Side-chain substitutions in a minibinder against GrlR

The target is GrlR, a negative regulator of type III secretion: MYEGLWTVEFISEMNRTGKGVIILTKDGRLLGGDSGYYYSGTYNIANDNKISGQVLVIRYNPNAMSVLGDKNNFKLYFTGQIDNLHLSATAKTQEMPQYTMKIIANRKADF

The starting binder has 65 residues: MTKEEKKKRLKEIFSEAFEELEENFKKRIKEEKDEKEKKKLKKQLSKIEKQFDEIYQERLKDIDE

Predicted starting complex, target first:
């Protein structure tokens, strides 16, 4: 039901922002990117519209500054809420669990 | 919607999703002067293209069902 093209915005506690796009698939895959990073991961949706997942984030532009700092490859773990049009989540890495990032996504097309 | 209309819409959605990322990747590759790093970037783009195509092909099969 949540399969489609989504726009995403990443917001750090330091007010850094990033924008990208993702595709969510019916079988729980997530694929996307922005102007500096590529993301690949999985998600799961619980009965009460809770979404969780993990995403491998790979930097392809060495001049890109992530909302989580200066890392080339890292894994994000996220949890949040999702409906047919909106996704709101928080994410963090295992390496720096005290730093969180907010994820806001909006569905733009289904398939 | 007909199967042909679904396939056309699927292609448009996947083109929209990948187009900006692909353009940014290609620009980054063109600007890179280090041949070793340029090869690495081309390989990364190829992997991403393959992943998008795999999802696209899976959806095409679902439509033909």
């Amino acid at each position: 039901m949540y399969e489609g093209l989504w726009t995403v915005e990443f917001i750090s506690e330091m007010n850094r922002t990033g924008k990208g796009v993702i595709i969510l698939t019916k079988d729980g895959r997530l694929l996307g990117g922005d102007s500096g990073y590529y993301y690949s991961g999985t998600y799961n949706i619980a009965n009460d519209n809770k979404i969780s997942g993990q995403v491998l984030v790979i930097r392809y532009n060495p001049n890109a500054m992530s909302v989580l700092g200066d890392k080339n490859n890292f894994k994000l773990y996220f949890t949040g809420q999702i409906d047919n049009l909106h996704l709101s989540a928080t994410a963090k890495t295992q390496e720096m669990p005290q730093y969180t990032m907010k994820i806001i996504a909006n569905r733009k097309a289904d398939f | 919607m007909t199967k042909e209309e679904k396939k056309k819409r699927l292609k448009e959605i996947f083109s929209e999703a990948f187009e900006e990322l692909e353009e940014n990747f290609k620009k980054r590759i063109k600007e890179e002067k280090d041949e070793k790093e340029k090869k690495k970037l081309k390989k990364q783009l190829s992997k991403i293209e393959k992943q998008f195509d795999e999802i696209y092909q899976e959806r095409l099969k679902d439509i033909d069902e």

The binder lays two helices across the target's strands and neighbouring loops. Target Leu5, Ile23, Leu31 and Tyr38 offer a largely nonpolar surface, with Tyr60 at one end and Phe111 at the other, bordered by charged residues such as Glu3, Arg29 and Asp110. All structures and binding changes described here come from computer prediction rather than laboratory measurement. Each variant is compared with its parent, the best design up to that point, and substitutions always refer to the binder.

The first variant, p.Ile13Val, shortens a helix 1 side chain that rests against target Leu5, Ala109 and Phe111. Predicted affinity is about the same, and the parent stays. Valine keeps only the Phe111 contact, while binder Asp62 gains a salt bridge to target Lys26, which may offset the lost packing.

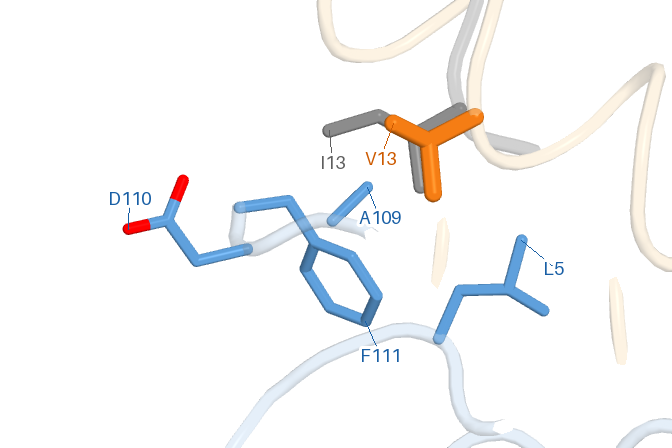
The p.Ile13Val site, with the old side chain in gray, the new one in orange, and target Leu5, Ala109, Asp110 and Phe111 in blue. Dashes in these pictures mark polar contacts in a single prediction; the description keeps to bonds found in a majority of the models.

In helix 2, p.Gln44Trp replaces a glutamine that only grazes target Ile58 and Tyr60. Computed binding goes down. The variant cannot be placed reliably on the target, so its contacts are unknown, but the bulky indole may not fit beside Tyr60.

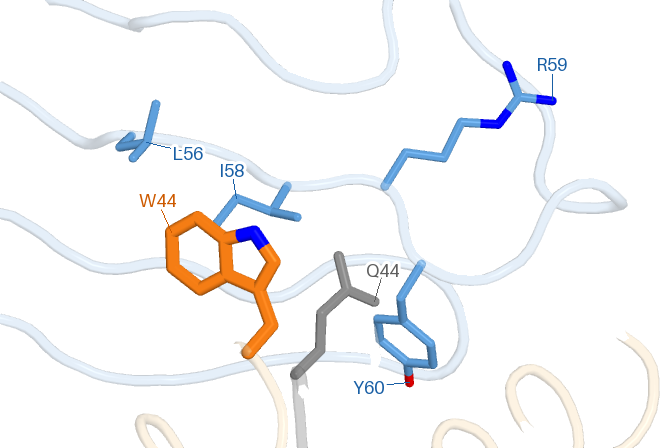
Binder p.Gln44Trp beside target Leu56, Ile58, Arg59 and Tyr60.

The substitution p.Arg28Gln removes a positive charge from helix 1, where the arginine lies against target loop residues Asn61 and Pro62. The predicted effect is positive, and this variant becomes the parent. Gln28 meets Tyr60 and Asn61, suggesting that a shorter, neutral side chain settles more comfortably against this loop.

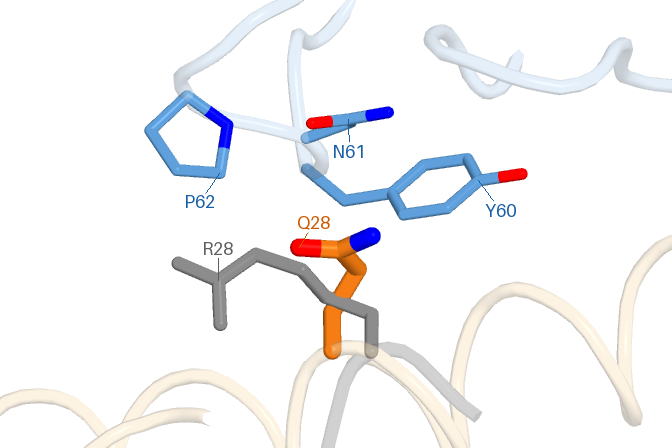
Binder p.Arg28Gln with target Tyr60, Asn61 and Pro62.

Next, p.Arg9Glu and p.Ile13Thr are made together in helix 1. Binder Arg9 forms a salt bridge with target Asp110 and a hydrogen bond to its backbone, while Ile13 touches target Leu5, Ala109 and Phe111. The pair is inferior by the score and yields no dependable pose. Glutamate could repel Asp110, and threonine brings a hydroxyl into a nonpolar patch; either or both could be responsible.

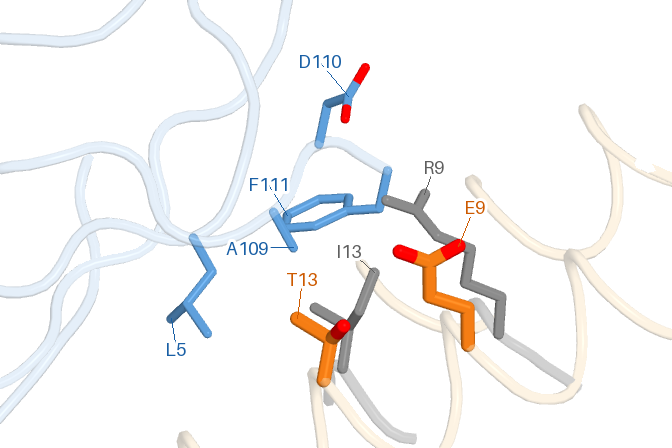
Binder p.Arg9Glu and p.Ile13Thr near target Leu5, Ala109, Asp110 and Phe111.

With p.Ile48Phe, an aromatic ring replaces the helix 2 isoleucine that leans on target Tyr38. Computed binding is essentially unchanged, so the substitution is not kept. Phe48 reaches target Leu31 as well as Tyr38. Binder Phe18 gains target Ile23 and Gly32, binder Ala17 shifts from Ile23 to target Leu5, and binder Phe52 loses Ile23 and Leu31. The ring seems to redistribute packing without a net gain.

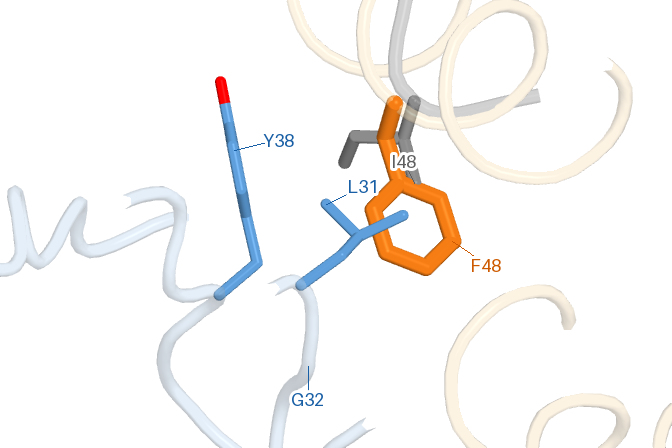
Binder p.Ile48Phe with target Leu31, Gly32 and Tyr38.

At the same position, p.Ile48Glu puts an acid in place of the isoleucine touching target Tyr38. Predicted affinity is far lower, and the binding arrangement becomes uncertain. Since phenylalanine is tolerated, the likely problem is the cost of withdrawing a charged group from water into a nonpolar contact.

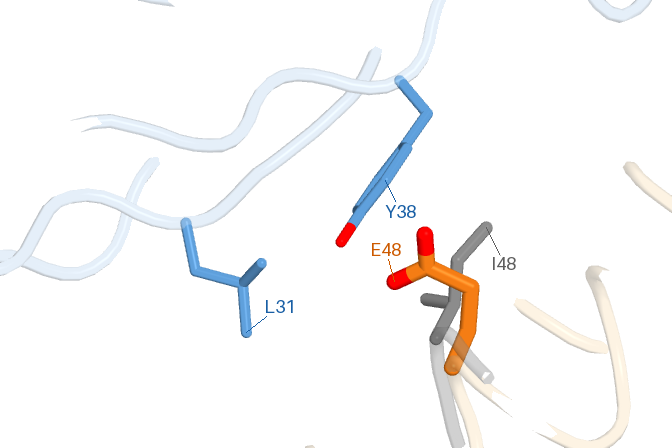
Binder p.Ile48Glu, laid onto the parent's pose, beside target Leu31 and Tyr38.

Another variant combines p.Leu21Ala in helix 1 with p.Gln51Glu in helix 2. Binder Leu21 covers target Gly33 and Tyr60, while Gln51 touches target Leu31 and hydrogen-bonds to Tyr38. The combination is predicted to diminish binding greatly, and no trustworthy complex emerges. Alanine probably leaves a gap over the glycine, which has no side chain to fill it, and glutamate adds charge beside a leucine. This variant cannot separate the two effects.

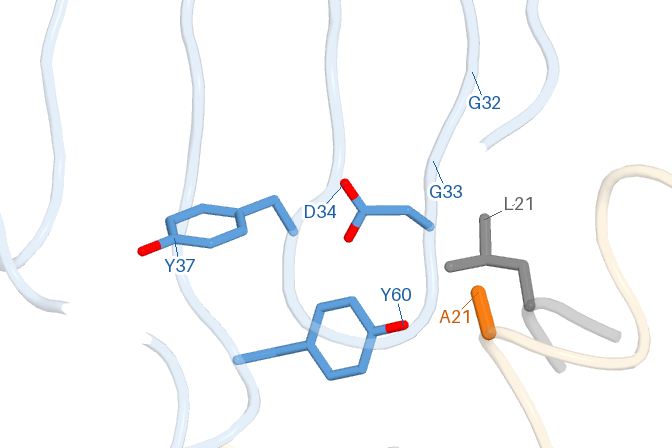
Binder p.Leu21Ala with target Gly33, Tyr60 and nearby residues.

At the binder's C terminus, p.Glu65Ser changes a loop residue with no lasting target contact. The predicted effect is neutral, and the parent is retained. Serine also makes no steady contact, which probably explains the indifference.

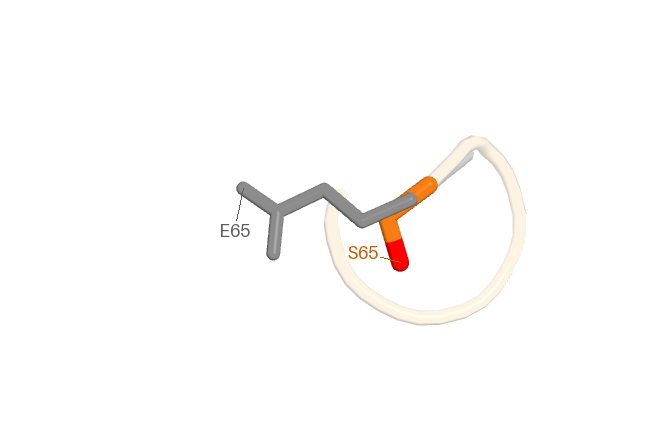
Binder p.Glu65Ser, with no target residue near enough to draw.

The substitution p.Leu10Trp enlarges a helix 1 residue that sits against target Phe111. Predicted affinity is lower. The pose is too uncertain to read contacts from, though tryptophan may simply be too large for the space that leucine occupies.

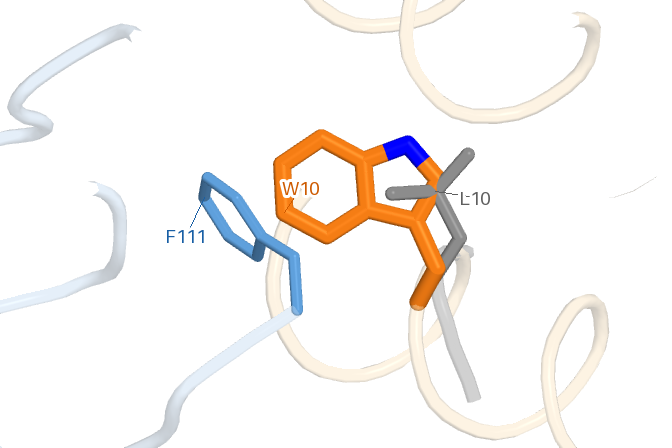
Binder p.Leu10Trp next to target Phe111.

Further along helix 1, p.Ala17Gln replaces a methyl group in contact with target Ile23. Computed binding goes down sharply, with no reliable placement of the binder. Alanine probably lets the helix lie close to the sheet, where glutamine would need both more room and partners for its amide.

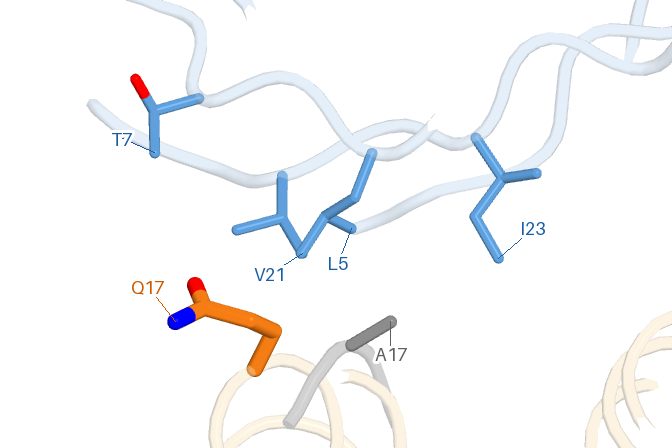
Binder p.Ala17Gln among target Leu5, Thr7, Val21 and Ile23.

With p.Leu10Phe, a different ring replaces the leucine against target Phe111. The predicted effect is negative. Phe10 still touches Phe111, but binder Phe14 no longer does, and binder Arg59 loses its salt bridge to target Glu3, along with its proximity to the like-charged Lys26. Both aromatic replacements at position 10 thus fall short of leucine, plausibly because they crowd the other residues around Phe111.

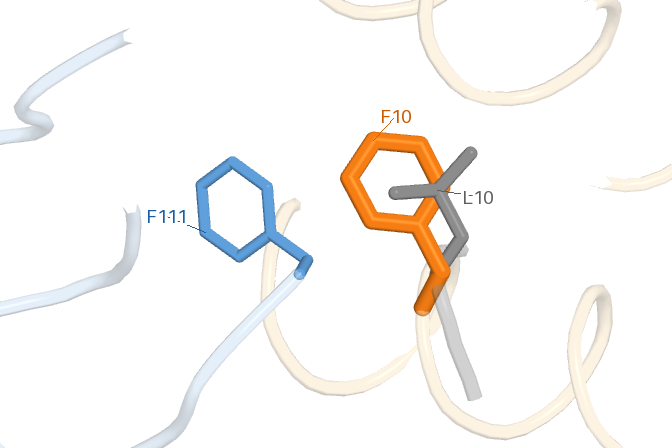
Binder p.Leu10Phe next to target Phe111.

The pair p.Phe25Arg and p.Ile48Met alters the helix 1 ring that meets target Tyr60 and the helix 2 isoleucine that meets target Tyr38. This variant is far inferior by the score, and its contacts cannot be assigned with confidence. A charge in place of nonpolar packing at position 25 is a plausible cause, but the more flexible methionine at position 48 may contribute.

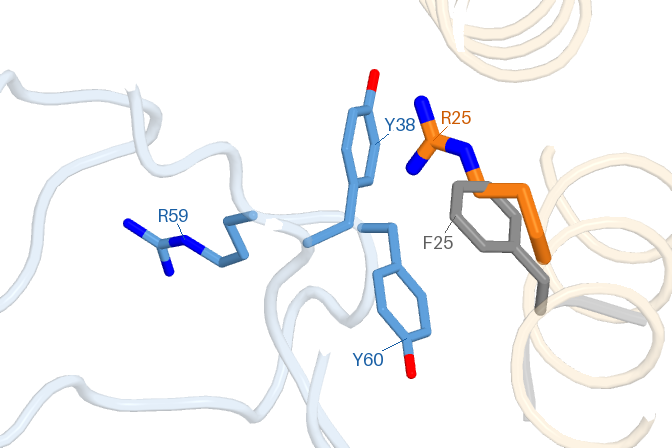
Binder p.Phe25Arg with target Tyr38, Arg59 and Tyr60.

The substitution p.Ile13Val returns, now alongside p.Glu54Asp in helix 2. In the parent, Ile13 contacts target Leu5, Ala109 and Phe111, and Glu54 forms a salt bridge with target Arg29. Predicted affinity is higher, and both substitutions are carried forward. Val13 retains Leu5 and Phe111, while Asp54 has no stable partner on the target. Binder Gln44 gains target Tyr38, and binder Ala17 loses target Ile23. These contacts do not readily explain the gain. Valine alone makes little difference in the starting design, which points toward Asp54 or the combination, although the parent now also carries Gln28.

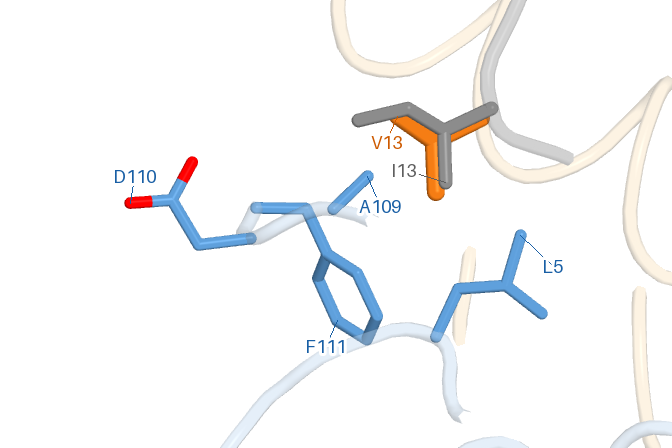
Binder p.Ile13Val with target Leu5, Ala109, Asp110 and Phe111.

In helix 2, p.Ile55Ala trims a side chain lying against target Thr25 and Arg29. Computed binding goes up, making this the new parent. Ala55 only brushes those two residues and target Leu31. Elsewhere, binder Val13 and Ala17 regain target Ala109 and Ile23, respectively, and binder Phe52 trades Ile23 for target Gly32. Binder Glu16 loses target Lys108, and binder Glu58 no longer has a close like-charge encounter with target Asp27. Removing bulk may let the helices reseat and ease that repulsion.

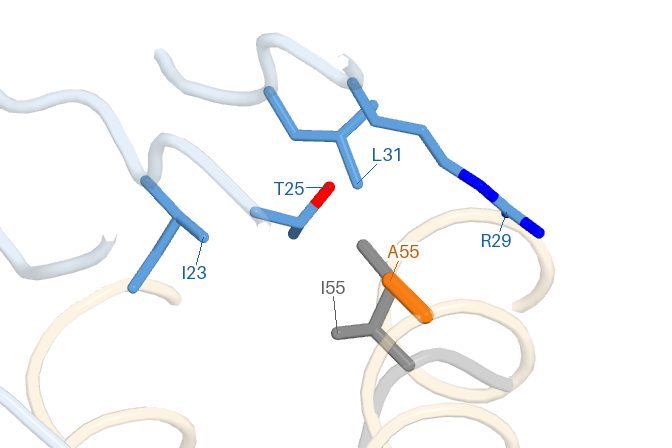
Binder p.Ile55Ala facing target Ile23, Thr25, Arg29 and Leu31.

The substitution p.Gln51Glu is then made alone, in a parent whose Gln51 touches target Leu31 and hydrogen-bonds to target Ser40. It is predicted to diminish binding and is dropped. Glu51 keeps both contacts, although binder Phe52 loses target Gly32. Because the two side chains have nearly the same shape, the penalty probably comes from partly burying a charge. The loss is smaller than with p.Leu21Ala included, hinting that Leu21 matters too, though the parents differ.

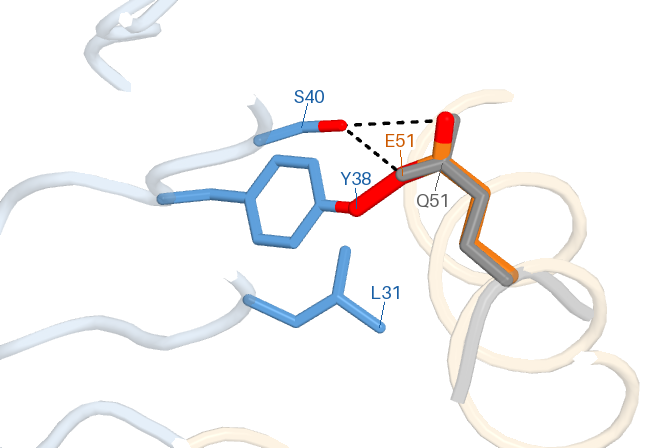
Binder p.Gln51Glu with target Leu31, Tyr38 and Ser40.

A triple variant combines p.Phe25Met in helix 1 with p.Glu58Met and p.Arg59His in helix 2. Binder Phe25 rests on target Tyr38 and Tyr60, and Glu58 lightly touches target Asp27. Binder Arg59 lies against target Glu3 and Phe111, with a salt bridge to the former and a hydrogen bond to the latter's backbone. The set is predicted to boost binding, and all three are kept.

Met25 holds both tyrosines, and Met58 settles against Asp27. His59 contacts target Glu3, Thr25, Lys26 and Phe111 and hydrogen-bonds to the Lys26 backbone, while binder Asp54 gains a salt bridge to target Arg29. Removing an acid near Asp27 and a positive charge near Lys26 may suit this loop, but no single substitution can be credited.

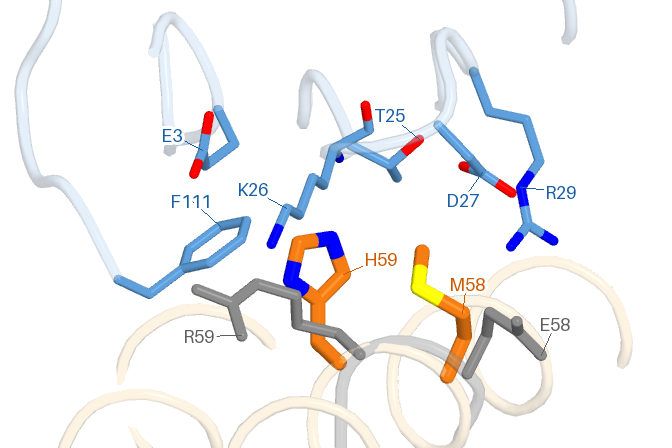
Binder p.Glu58Met and p.Arg59His with target Glu3, Thr25, Lys26, Asp27, Arg29 and Phe111.

That variant is the best design overall, carrying p.Ile13Val, p.Phe25Met, p.Arg28Gln, p.Glu54Asp, p.Ile55Ala, p.Glu58Met and p.Arg59His. Its predicted affinity is far higher than that of the starting binder, and its interface is modelled with confidence.

Its sequence is: MTKEEKKKRLKEVFSEAFEELEENMKKQIKEEKDEKEKKKLKKQLSKIEKQFDDAYQMHLKDIDE

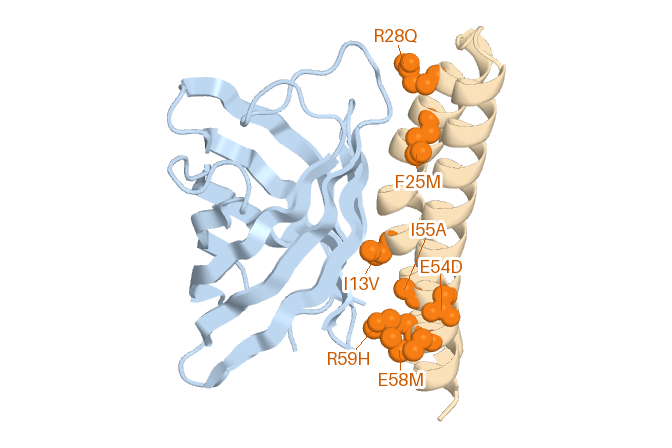
The whole final complex, with the target in pale blue, the binder in pale orange and the side chains that differ from the start as orange spheres.

Against GrlR, the predictions favor a nonpolar binder face with closely matched side-chain sizes. Binder Leu10, Val13 and Phe14 gather around target Phe111, with isoleucine also serving at position 13, and the small Ala17 sits over target Ile23. Binder Leu21, Met25 and Ile48 cover the patch formed by target Tyr38 and Tyr60, with phenylalanine also accommodated at 25 or 48, while binder Phe52 covers target Leu31 and Gly32. Alanine is preferred to isoleucine at binder position 55.

Around that core, the predictions favor neutral glutamine at binder positions 28 and 51. The best design also pairs binder Arg9, Asp54 and Asp62 with target Asp110, Arg29 and Lys26, respectively, and sets binder Met58 and His59 against the target loop at Lys26 and Asp27, though none of these is tested alone. The changes to avoid in the binder are aromatic rings at position 10, tryptophan at 44, glutamine at 17, and glutamate at 48 or 51. Charge reversal at 9, threonine at 13, alanine at 21, arginine at 25 and methionine at 48 also warrant caution, although their predicted losses are seen only in pairs.